The surface the binder covers is built largely from the target's C-terminal tail, residues Thr93 to Val97, and the loop Asn68 to Leu71. Beside them lie strand residues Arg12, Arg64, Phe66, Ile89, Leu91 and Pro92, with Pro14, Ser15 and Thr16 at one edge. The patch is mixed: Phe66, Phe95, Leu91 and Val97 offer hydrophobic area, the asparagines and threonines offer hydrogen bonds, and Arg12 carries a positive charge. The target is the sulfur carrier subunit of molybdopterin synthase from Ktedonobacterales, possibly one domain of it, which takes part in making the molybdenum cofactor.

Target sequence: MSDPVKVTATLRLPSTLSAYSGGKSQITVEAATVEQLLDALHKEHPLVWERLCTEQGAIREHVRIFVNNQLISGDEGLKTVLQPGQEVIVLPTTFNV

The binder is an antibody Fv with a heavy chain (HC) and a light chain (LC). Residues are numbered sequentially along each chain shown, not by an antibody scheme.

Starting binder, the first template: VH: QVQLQESGPGLVKPSETLSLTCAVSGHSIDNNYVWGWIRQPPGRGLEWIGSISASGRTFTNPSLKSRATISVDTSKNQFSLKLNSVTAADTAVYYCARIMLKGIAIDYWGQGTLVTVSS VL: DIQLTQSPSFLSASVGDRVTIICRASQGILESLAWYQQKPGKAPKLLIYAADILQSGVPSRFSGSGSGTEFTLTISSLQPEDFATYYCQQSYNSRLTFGQGTKVEIK

In silico complex, binder last:
């Protein structure tokens, strides 16, 4: 078994966060997992990161992060391996399902 | 290739129960999506009836909650609608739907089935 | 309840025109808005979700924008296959609500 390979990940942001990304709806980072994507975001786009994560690195309660249509939650969600072509999308929490 | 197909009687008498089933193929009914019913009276707009998760949790339009029951059978990969005490106002094309959690939008619709409520 | 009002309800346009349809929500809904296209006798088709995200397989001439209470669907250069009725849909309050529709017809 091999370690996850970094891919070019595209993080799509809701329009309410565009002010923190310089007006961009997408941010590109190199990462192998959701956790690595958030770490890269912390380094490269700290203002965006602060809107998504607590100081402890947990995803904020009013934020949902999706890989394709899978909601990312908890420590197991952070370990989700990113594949080429998968979209990572940030949306506000709006519908309880 | 995901497909949703509605089935059920096309004619229902007033005061009786409208029953429809949606067969899902190309994807297992799971909790990565929500599974819904939408209707459209002829020549009119779209109305959400309700939805159900693969675990059986339901969400129903408050205007219909006393009459509408939605159920799921994951072993058959189907979900269903029952609408009690129908009137002519319930005449519509009924669509089943797969609802994405991201954005809560419908990425696959059935082709729709007309249900007419008439004596 | 959240009401969605589309403007205009009816629009006459020519092939090649830039078309803009507005959806206004009765209260703030963040980005919880989708756009659908429906042709007569057919089920609706998803175009845009989360206000500005283009659904896979939808032509790039379609775009969405807005947040809060006002949203737009833009078709940058109208094509013959785009004559249809367009609906917006919100999902902010644990309910799905649709706008009344905008019919786009050939001039």
């Amino acid at each position: 078994m091999s370690d996850p390979v970094k891919v070019t990940a595209t993080l799509r942001l809701p329009s309410t966060l565009s002010a923190y990304s310089g007006g961009k709806s997408q941010i590109t980072v190199e990462a192998a997992t959701v956790e690595q994507l958030l770490d890269a975001l912390h380094k490269e786009h700290p203002l965006v990161w602060e809107r998504l994560c607590t100081e402890q690195g947990a995803i904020r309660e009013h934020v949902r992060i999706f890989v394709n249509n899978q909601l990312i939650s908890g420590d197991e969600g952070l370990k989700t391996v990113l594949q080429p072509g998968q979209e990572v999308i940030v949306l506000p929490t709006t519908f309880n399902v | 290739q995901v497909q949703l197909q509605e089935s059920g009687p096309g004619l229902v008498k007033p005061s009786e129960t409208l029953s429809l089933t949606c067969a899902v193929s190309g994807h297992s009914i799971d909790n990565n999506y929500v599974w819904g019913w939408i209707r459209q009276p002829p020549g009119r707009g779209l109305e959400w009836i309700g939805s159900i998760s693969a675990s059986g949790r339901t969400f129903t339009n408050p205007s219909l909650k006393s009459r509408a029951t939605i159920s799921v059978d994951t072993s058959k990969n189907q979900f269903s609608l029952k609408l009690n005490s129908v009137t002519a106002a319930d005449t519509a094309v009924y669509y089943c739907a797969r609802i994405m959690l991201k954005g809560i939008a419908i990425d696959y619709w059935g082709q729709g089935t007309l249900v007419t409520v008439s004596s | 309840d959240i009401q969605l009002t589309q403007s205009p309800s009816f629009l006459s346009a020519s092939v090649g025109d830039r078309v803009t349809i507005i959806c206004r929500a009765s209260q703030g809904i963040l980005e919880s808005l989708a756009w659908y296209q429906q042709k007569p006798g057919k089920a609706p088709k998803l175009l845009i979700y989360a206000a500005d995200i283009l659904q896979s397989g939808v032509p790039s001439r379609f775009s969405g924008s807005g947040s809060g209470t006002e949203f737009t669907l833009t078709i940058s250069s109208l094509q013959p296959e785009d004559f249809a009725t367009y609906y917006c849909q919100q999902s902010y309050n644990s309910r799905l609500t649709f706008g009344q529709g905008t019919k786009v017809e050939i001039k």

All structures and effects below come from computation, not measurement, and real binding may differ.

### Round 1: LC S91L

The mutation replaces a small polar residue in CDR-L3 with a larger hydrophobic one. In the template, LC Ser91 makes only slight contact with target Thr94 and Phe95. The mutant is a much poorer predicted binder, so the template stays. The model gives no reliable placement for Leu91; its added bulk may be hard to fit here.

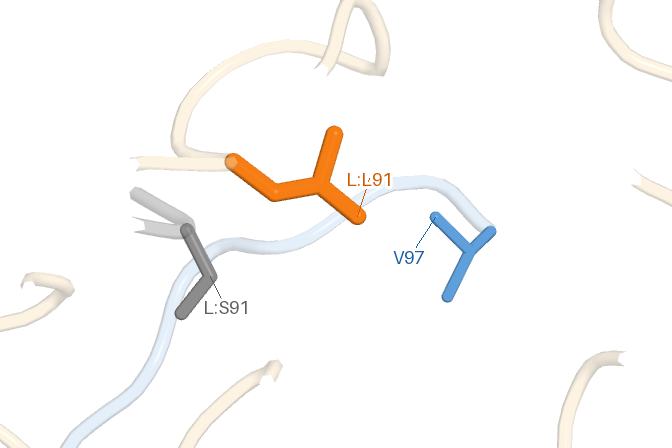
Close-up of LC S91L near target Val97, with the old side chain in gray, the new one in orange and the target in blue. Each close-up shows one of several predicted models, with close polar atoms joined by dashes; the discussion ignores those that don't recur across predictions.

### Round 2: HC K102L

In CDR-H3, HC Lys102 lies against target Phe66 and Asn68, and its side chain hydrogen-bonds to the backbone of Asn68. Leucine keeps some hydrophobic bulk but has no charge or polar group. Predicted affinity is far lower, and the template is unchanged. The new residue cannot be positioned with confidence, but losing the polar end of lysine is a likely cause.

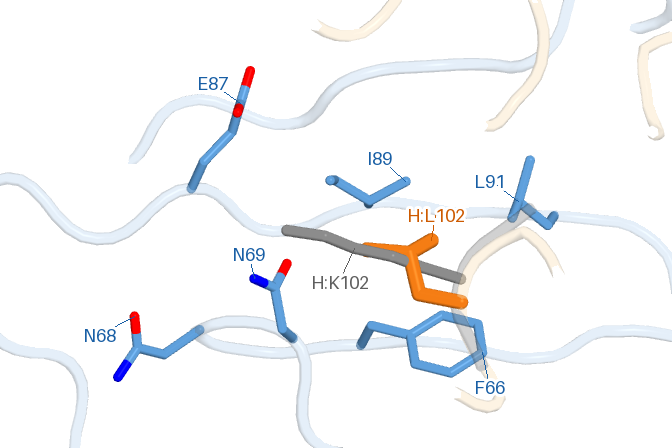
Close-up of HC K102L, with target residues Phe66, Asn68, Asn69, Glu87, Ile89 and Leu91.

### Round 3: HC F59Y and HC I104G

Two heavy-chain mutations are made together. HC Phe59, in CDR-H2, rests on target Asn96 and Val97; HC Ile104, in CDR-H3, covers target Phe95. The first mutation adds a hydroxyl group, and the second removes a whole side chain. The double mutant ranks better and becomes the template.

Tyr59 now sits against Phe95 and hydrogen-bonds to the backbone of Asn96, while Gly104 only grazes Thr94 and Phe95. HC Val34 and HC Ile99 take up contact with Phe95, and HC Lys102 gains a hydrogen bond to Asn69 as it gives up its packing on Asn68. The hydroxyl and the freed space may both help, but the round cannot separate them.

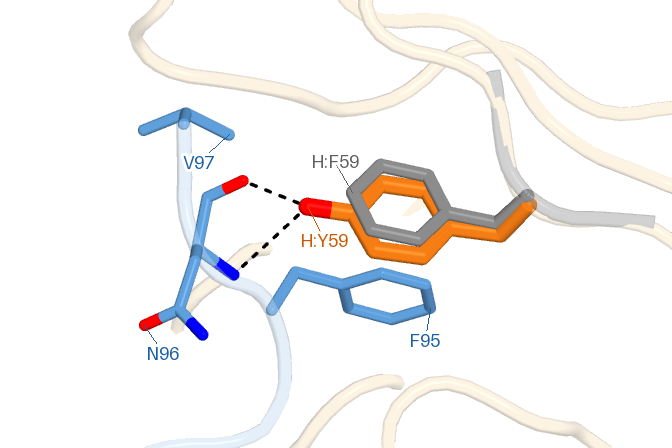
Close-up of HC F59Y, with target residues Phe95, Asn96 and Val97.

### Round 4: HC S28A

HC Ser28, in CDR-H1, has no lasting contact with the target, and alanine simply removes its hydroxyl. The mutant is expected to be a weaker binder, and the template is kept. Ala28 makes no lasting contact either. The one recorded difference is distant, where LC Glu31 no longer lies against target Ser15, and the contacts do not explain the result.

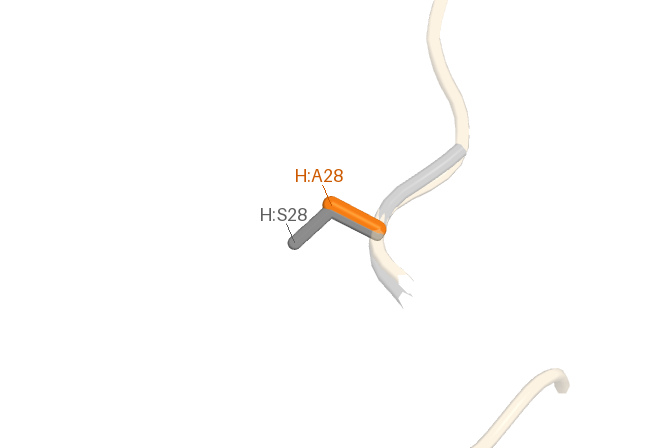
Close-up of HC S28A, with no target residue near enough to be drawn.

### Round 5: LC D52N and LC I53K

Both mutations fall in CDR-L2. LC Asp52 forms a salt bridge with target Arg12, and LC Ile53 packs against Arg12 and Ile89. Asparagine removes the negative charge, while lysine brings a positive one. The pair ranks far worse, leaving the template as it was. Neither new residue has a dependable pose. Both changes make the charge less favorable beside Arg12, which may explain the loss, though their shares are unknown.

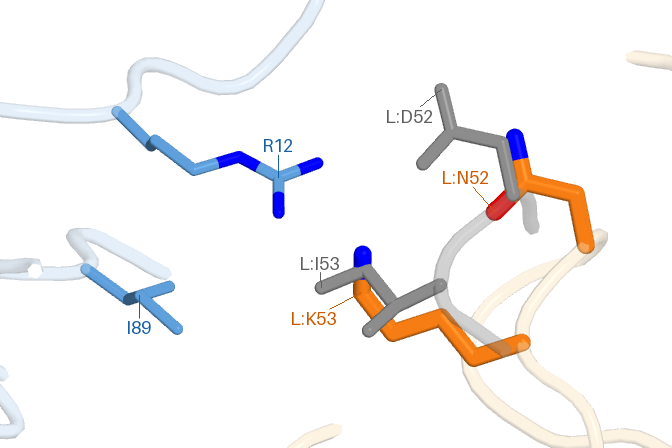
Close-up of LC I53K and LC D52N, with target residues Arg12 and Ile89.

### Round 6: HC R57L and LC I53E

This round pairs a CDR-H2 mutation with another change at LC position 53. HC Arg57 packs on target Asn96; LC Ile53 again covers Arg12 and Ile89. The double mutant is a far poorer predicted binder and is not carried forward. Neither replacement is placed with confidence. Glutamate could in principle attract Arg12, but a charged group is a poor match for Ile89. The loss of HC Arg57 may matter as well.

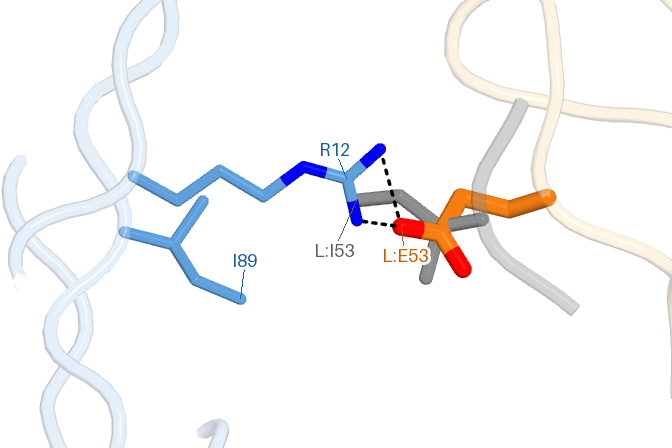
Close-up of LC I53E, with target residues Arg12 and Ile89.

### Round 7: HC N31P

HC Asn31, in CDR-H1, lightly touches target Val97. Proline takes away its polar side chain. Predicted affinity is higher, and the mutant is the new template. Pro31 itself has no steady contact with the target, so the gain cannot be traced to the interface.

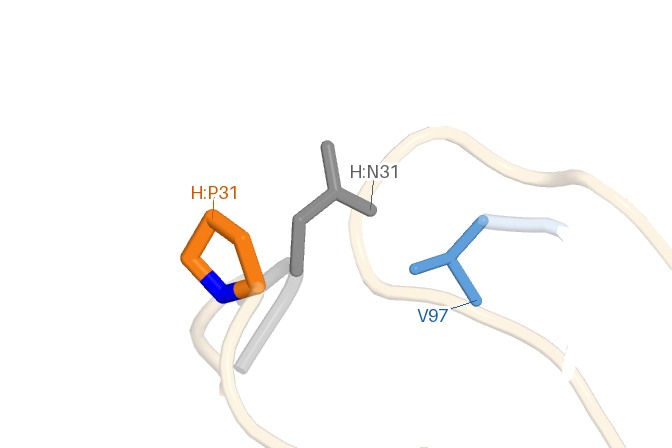
Close-up of HC N31P near target Val97.

### Round 8: LC S91N

LC position 91 is tested again, now with a polar residue larger than serine. In the current template, LC Ser91 has a faint contact with target Thr94. The mutant is expected to be a much weaker binder, and the template holds. Asn91 only brushes Thr94 and Phe95. Elsewhere, HC Tyr33 loses its hydrogen bond to and packing on Asn69, and LC Ile53 loses Ile89. As with leucine, the larger side chain may be hard to accommodate.

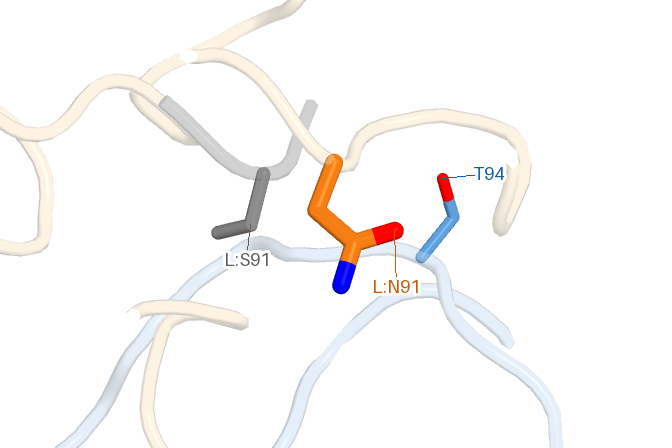
Close-up of LC S91N near target Thr94.

### Round 9: HC L101G

HC Leu101, in CDR-H3, packs on target Phe66, Phe95 and Val97, and its backbone hydrogen-bonds to Thr94. Glycine removes the entire side chain. The result is a far poorer predicted binder, so the template does not change. Gly101 has no trustworthy pose. The likely reason is the loss of a hydrophobic side chain from a hydrophobic part of the target.

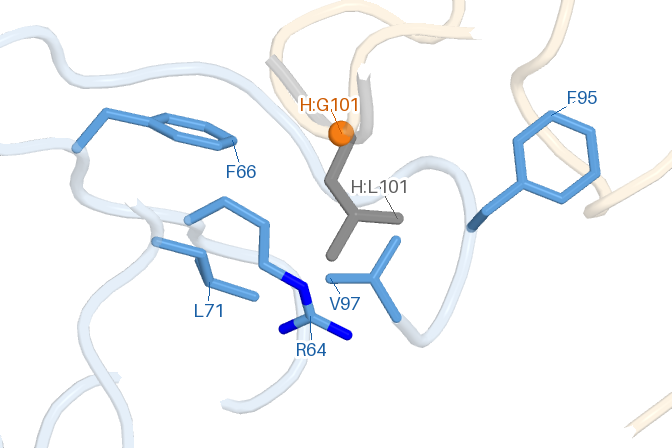
Close-up of HC L101G, with target residues Arg64, Phe66, Leu71, Phe95 and Val97.

### Round 10: HC K102T

The mutation gives HC position 102 a shorter side chain that is polar but uncharged. HC Lys102 packs on target Phe66 and hydrogen-bonds to both Asn69 and the backbone of Asn68. The mutant ranks far worse, and the template remains in place. Thr102 still hydrogen-bonds to Asn69, adds a bond from its own backbone, and touches Ile89, but the contacts with Phe66 and Asn68 are gone. Threonine is probably too short to replace lysine, and polarity alone does not seem to be enough.

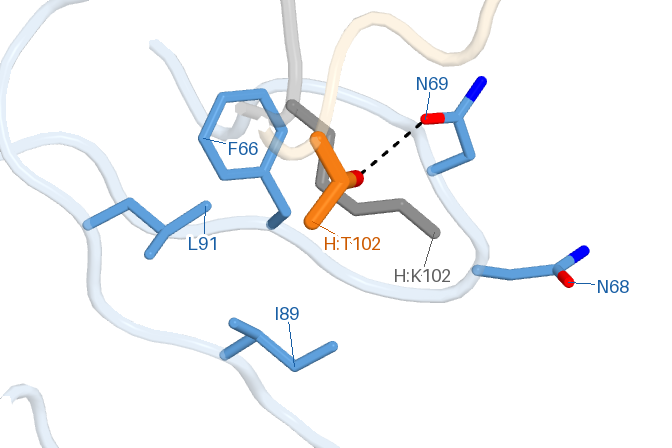
Close-up of HC K102T, with target residues Phe66, Asn68, Asn69, Ile89 and Leu91.

### Round 11: HC S53T

HC Ser53, in CDR-H2, makes marginal contact with target Val97. Threonine adds one methyl group and keeps the hydroxyl. The mutant is a better predicted binder and becomes the template. Thr53 has no steady contact of its own. Around it, HC Val34 gains Val97, LC Leu30 gains Thr94 and LC Glu31 gains Pro92. In exchange, HC Tyr59 loses its bond to the Asn96 backbone, HC Leu101 loses Val97, and LC Glu31 loses its hydrogen bond to Ser15. This mixed exchange gives no clear reason for the gain.

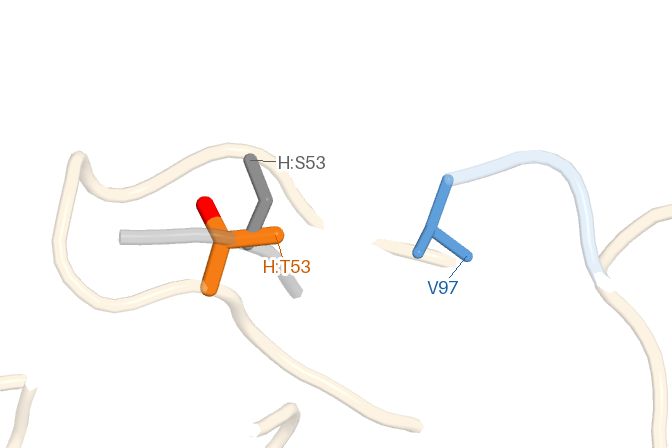
Close-up of HC S53T near target Val97.

### Round 12: LC Y92F

LC Tyr92, in CDR-L3, packs on target Thr94. Phenylalanine keeps the aromatic ring and drops the hydroxyl. Predicted affinity is essentially unchanged, and the template is retained. Phe92 packs on Thr94 just as tyrosine does, which suggests that the hydroxyl contributes little.

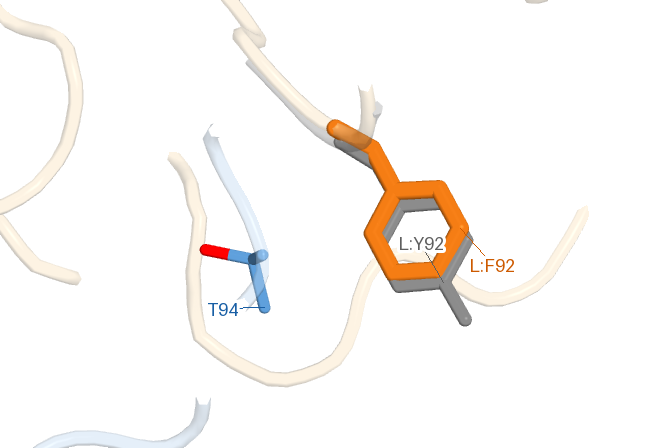
Close-up of LC Y92F near target Thr94.

### Round 13: HC G104S and LC S91G

HC Gly104 lightly touches target Phe95, and LC Ser91 packs on the same residue. One mutation adds a small polar side chain, and the other removes one. Together they give a far poorer predicted binder, and the template stands. Ser104 gains a hydrogen bond to Thr94, while Gly91 keeps only a weak contact there. HC Tyr59 regains its bond to the Asn96 backbone, but HC Tyr33 loses its bond to Asn69. Losing the side chain that packs on Phe95 may contribute, though the two mutations are not separated.

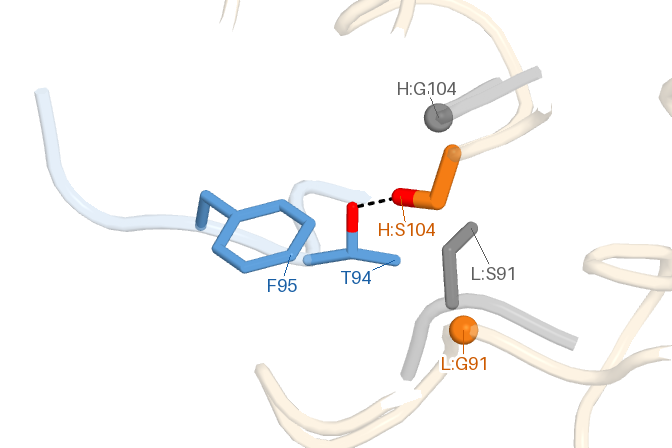
Close-up of HC G104S and LC S91G, with target residues Thr94 and Phe95.

### Round 14: LC L30D

LC Leu30, in CDR-L1, lies against target Pro92 and Thr94. Aspartate is smaller and negatively charged. The mutant ranks far worse, so the template is kept. Asp30 barely reaches Pro92, and LC Ser32 loses both its hydrogen bond to and its packing on Thr94. New polar contacts, including a salt bridge between HC Lys102 and target Glu87, do not make up for this. A charged group probably suits the surface of Pro92 poorly.

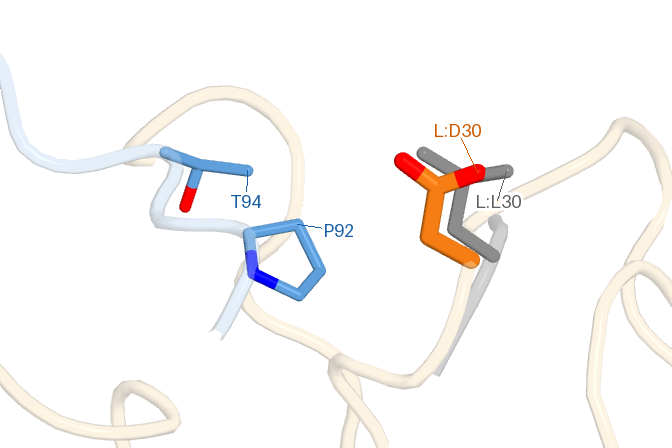
Close-up of LC L30D, with target residues Pro92 and Thr94.

### Round 15: LC D52W and LC Y92D

LC Asp52 forms a salt bridge with target Arg12 and a backbone hydrogen bond to it; LC Tyr92 packs on Thr94. Here the acid gives way to a large aromatic residue at 52, and the aromatic ring gives way to an acid at 92. Predicted affinity falls sharply, and the template is not replaced. Trp52 covers Arg12, Leu13 and Pro14, and Asp92 both packs on and hydrogen-bonds to Thr94. Even with these contacts, the lost salt bridge may be costly, but the effect of each mutation remains unknown.

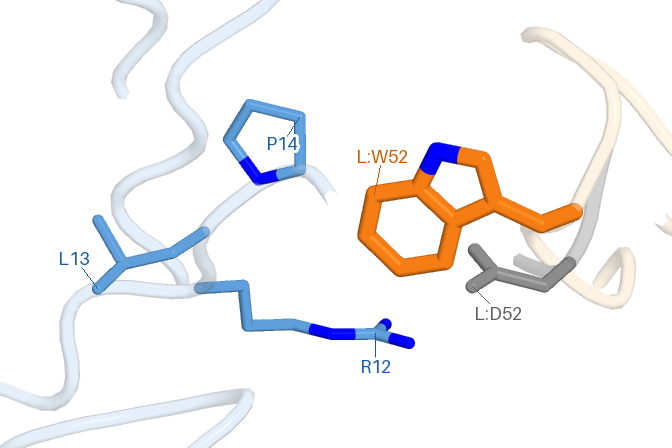
Close-up of LC D52W, with target residues Arg12, Leu13 and Pro14.

### Round 16: LC S91A

LC Ser91 packs on target Phe95, and alanine removes only its hydroxyl. The mutant is expected to be a stronger binder and becomes the template. Ala91 still packs on Phe95 and adds a hydrogen bond between the two backbones, as does neighboring LC Tyr92. LC Asn93 gives up its backbone bonds to Thr94 and Asn96, while HC Lys102 gains packing on Asn69 and Leu91. A small, nonpolar side chain probably suits the space beside Phe95.

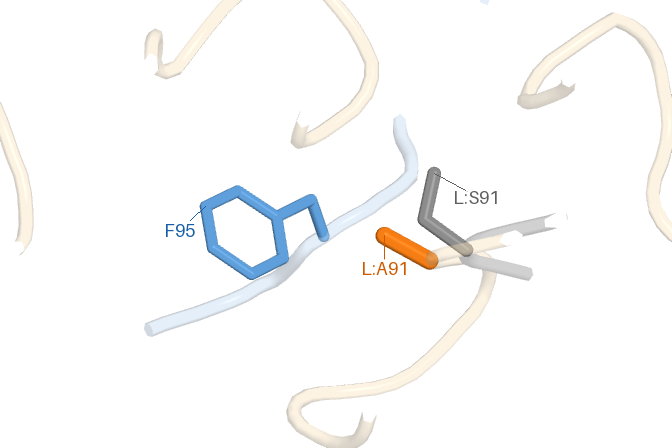
Close-up of LC S91A near target Phe95.

### Round 17: HC N32R and LC N93H

HC Asn32, in CDR-H1, lightly touches target Asn69 and Gln70; LC Asn93, in CDR-L3, does the same with Phe95 and Asn96. Both mutations introduce larger side chains. The pair is a poorer predicted binder, and the template is unchanged. Arg32 and His93 still make only light contacts, and LC Ala91 and LC Tyr92 lose their backbone bonds to Phe95. That loss may explain the drop, but not which mutation causes it.

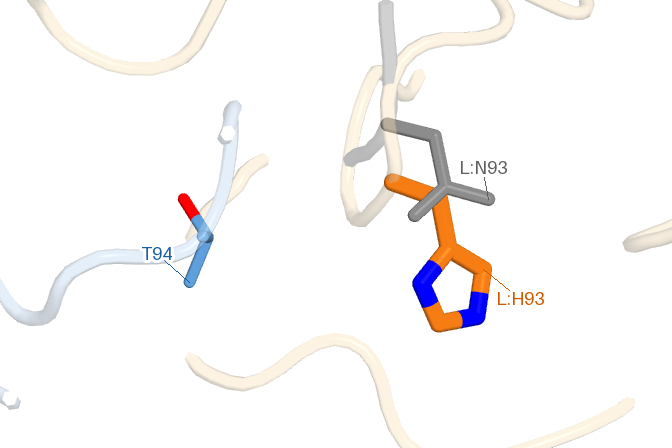
Close-up of LC N93H near target Thr94.

### Final design

The overall best is the Round 16 template, which carries HC N31P, S53T, F59Y and I104G with LC S91A. It ranks far better than the starting binder, and its modelled interface is confident.

Final binder sequence: VH: QVQLQESGPGLVKPSETLSLTCAVSGHSIDPNYVWGWIRQPPGRGLEWIGSITASGRTYTNPSLKSRATISVDTSKNQFSLKLNSVTAADTAVYYCARIMLKGGAIDYWGQGTLVTVSS VL: DIQLTQSPSFLSASVGDRVTIICRASQGILESLAWYQQKPGKAPKLLIYAADILQSGVPSRFSGSGSGTEFTLTISSLQPEDFATYYCQQAYNSRLTFGQGTKVEIK

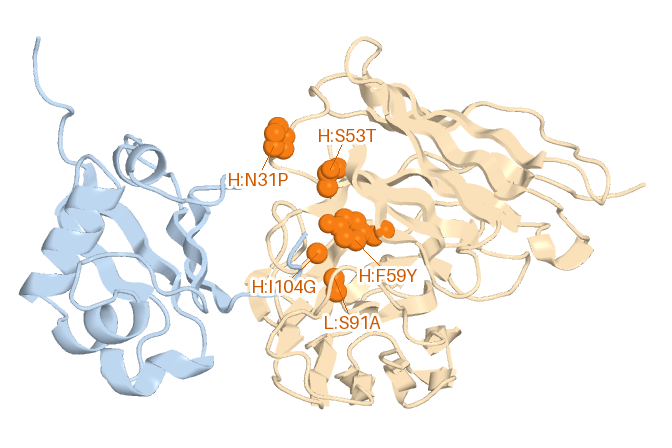
The whole final complex, with the target in pale blue, the binder in pale orange and the side chains that differ from the start as orange spheres.

### What this target wants from a binder

The predictions favor a hydrophobic residue at HC 101, over Phe66 and Phe95, and a lysine at HC 102, where neither leucine nor threonine substitutes for it. On the light chain, they favor a hydrophobic residue at 30, against Pro92 and Thr94, and a small one at 91, beside Phe95. Alanine is the best tried there; leucine and asparagine do badly alone, and glycine does badly in a pair. At LC 92 an aromatic ring is sufficient, with or without the hydroxyl.

Other lessons are less certain because the mutations came in pairs. Keeping LC Asp52 near Arg12 and LC Ile53 over Ile89 looks prudent, as every pair that changes either one ranks far worse. Tyrosine at HC 59 with glycine at HC 104 is favored as a combination. HC N31P and S53T help in the predictions without clear contacts to explain them, and HC S28A hurts in the same unexplained way.

The main things to avoid are bulk at LC 91, charge at LC 30, and the loss of the side chains at HC 101 and 102. A new hydrogen bond or salt bridge is not enough by itself: several mutants gain one and still rank far worse.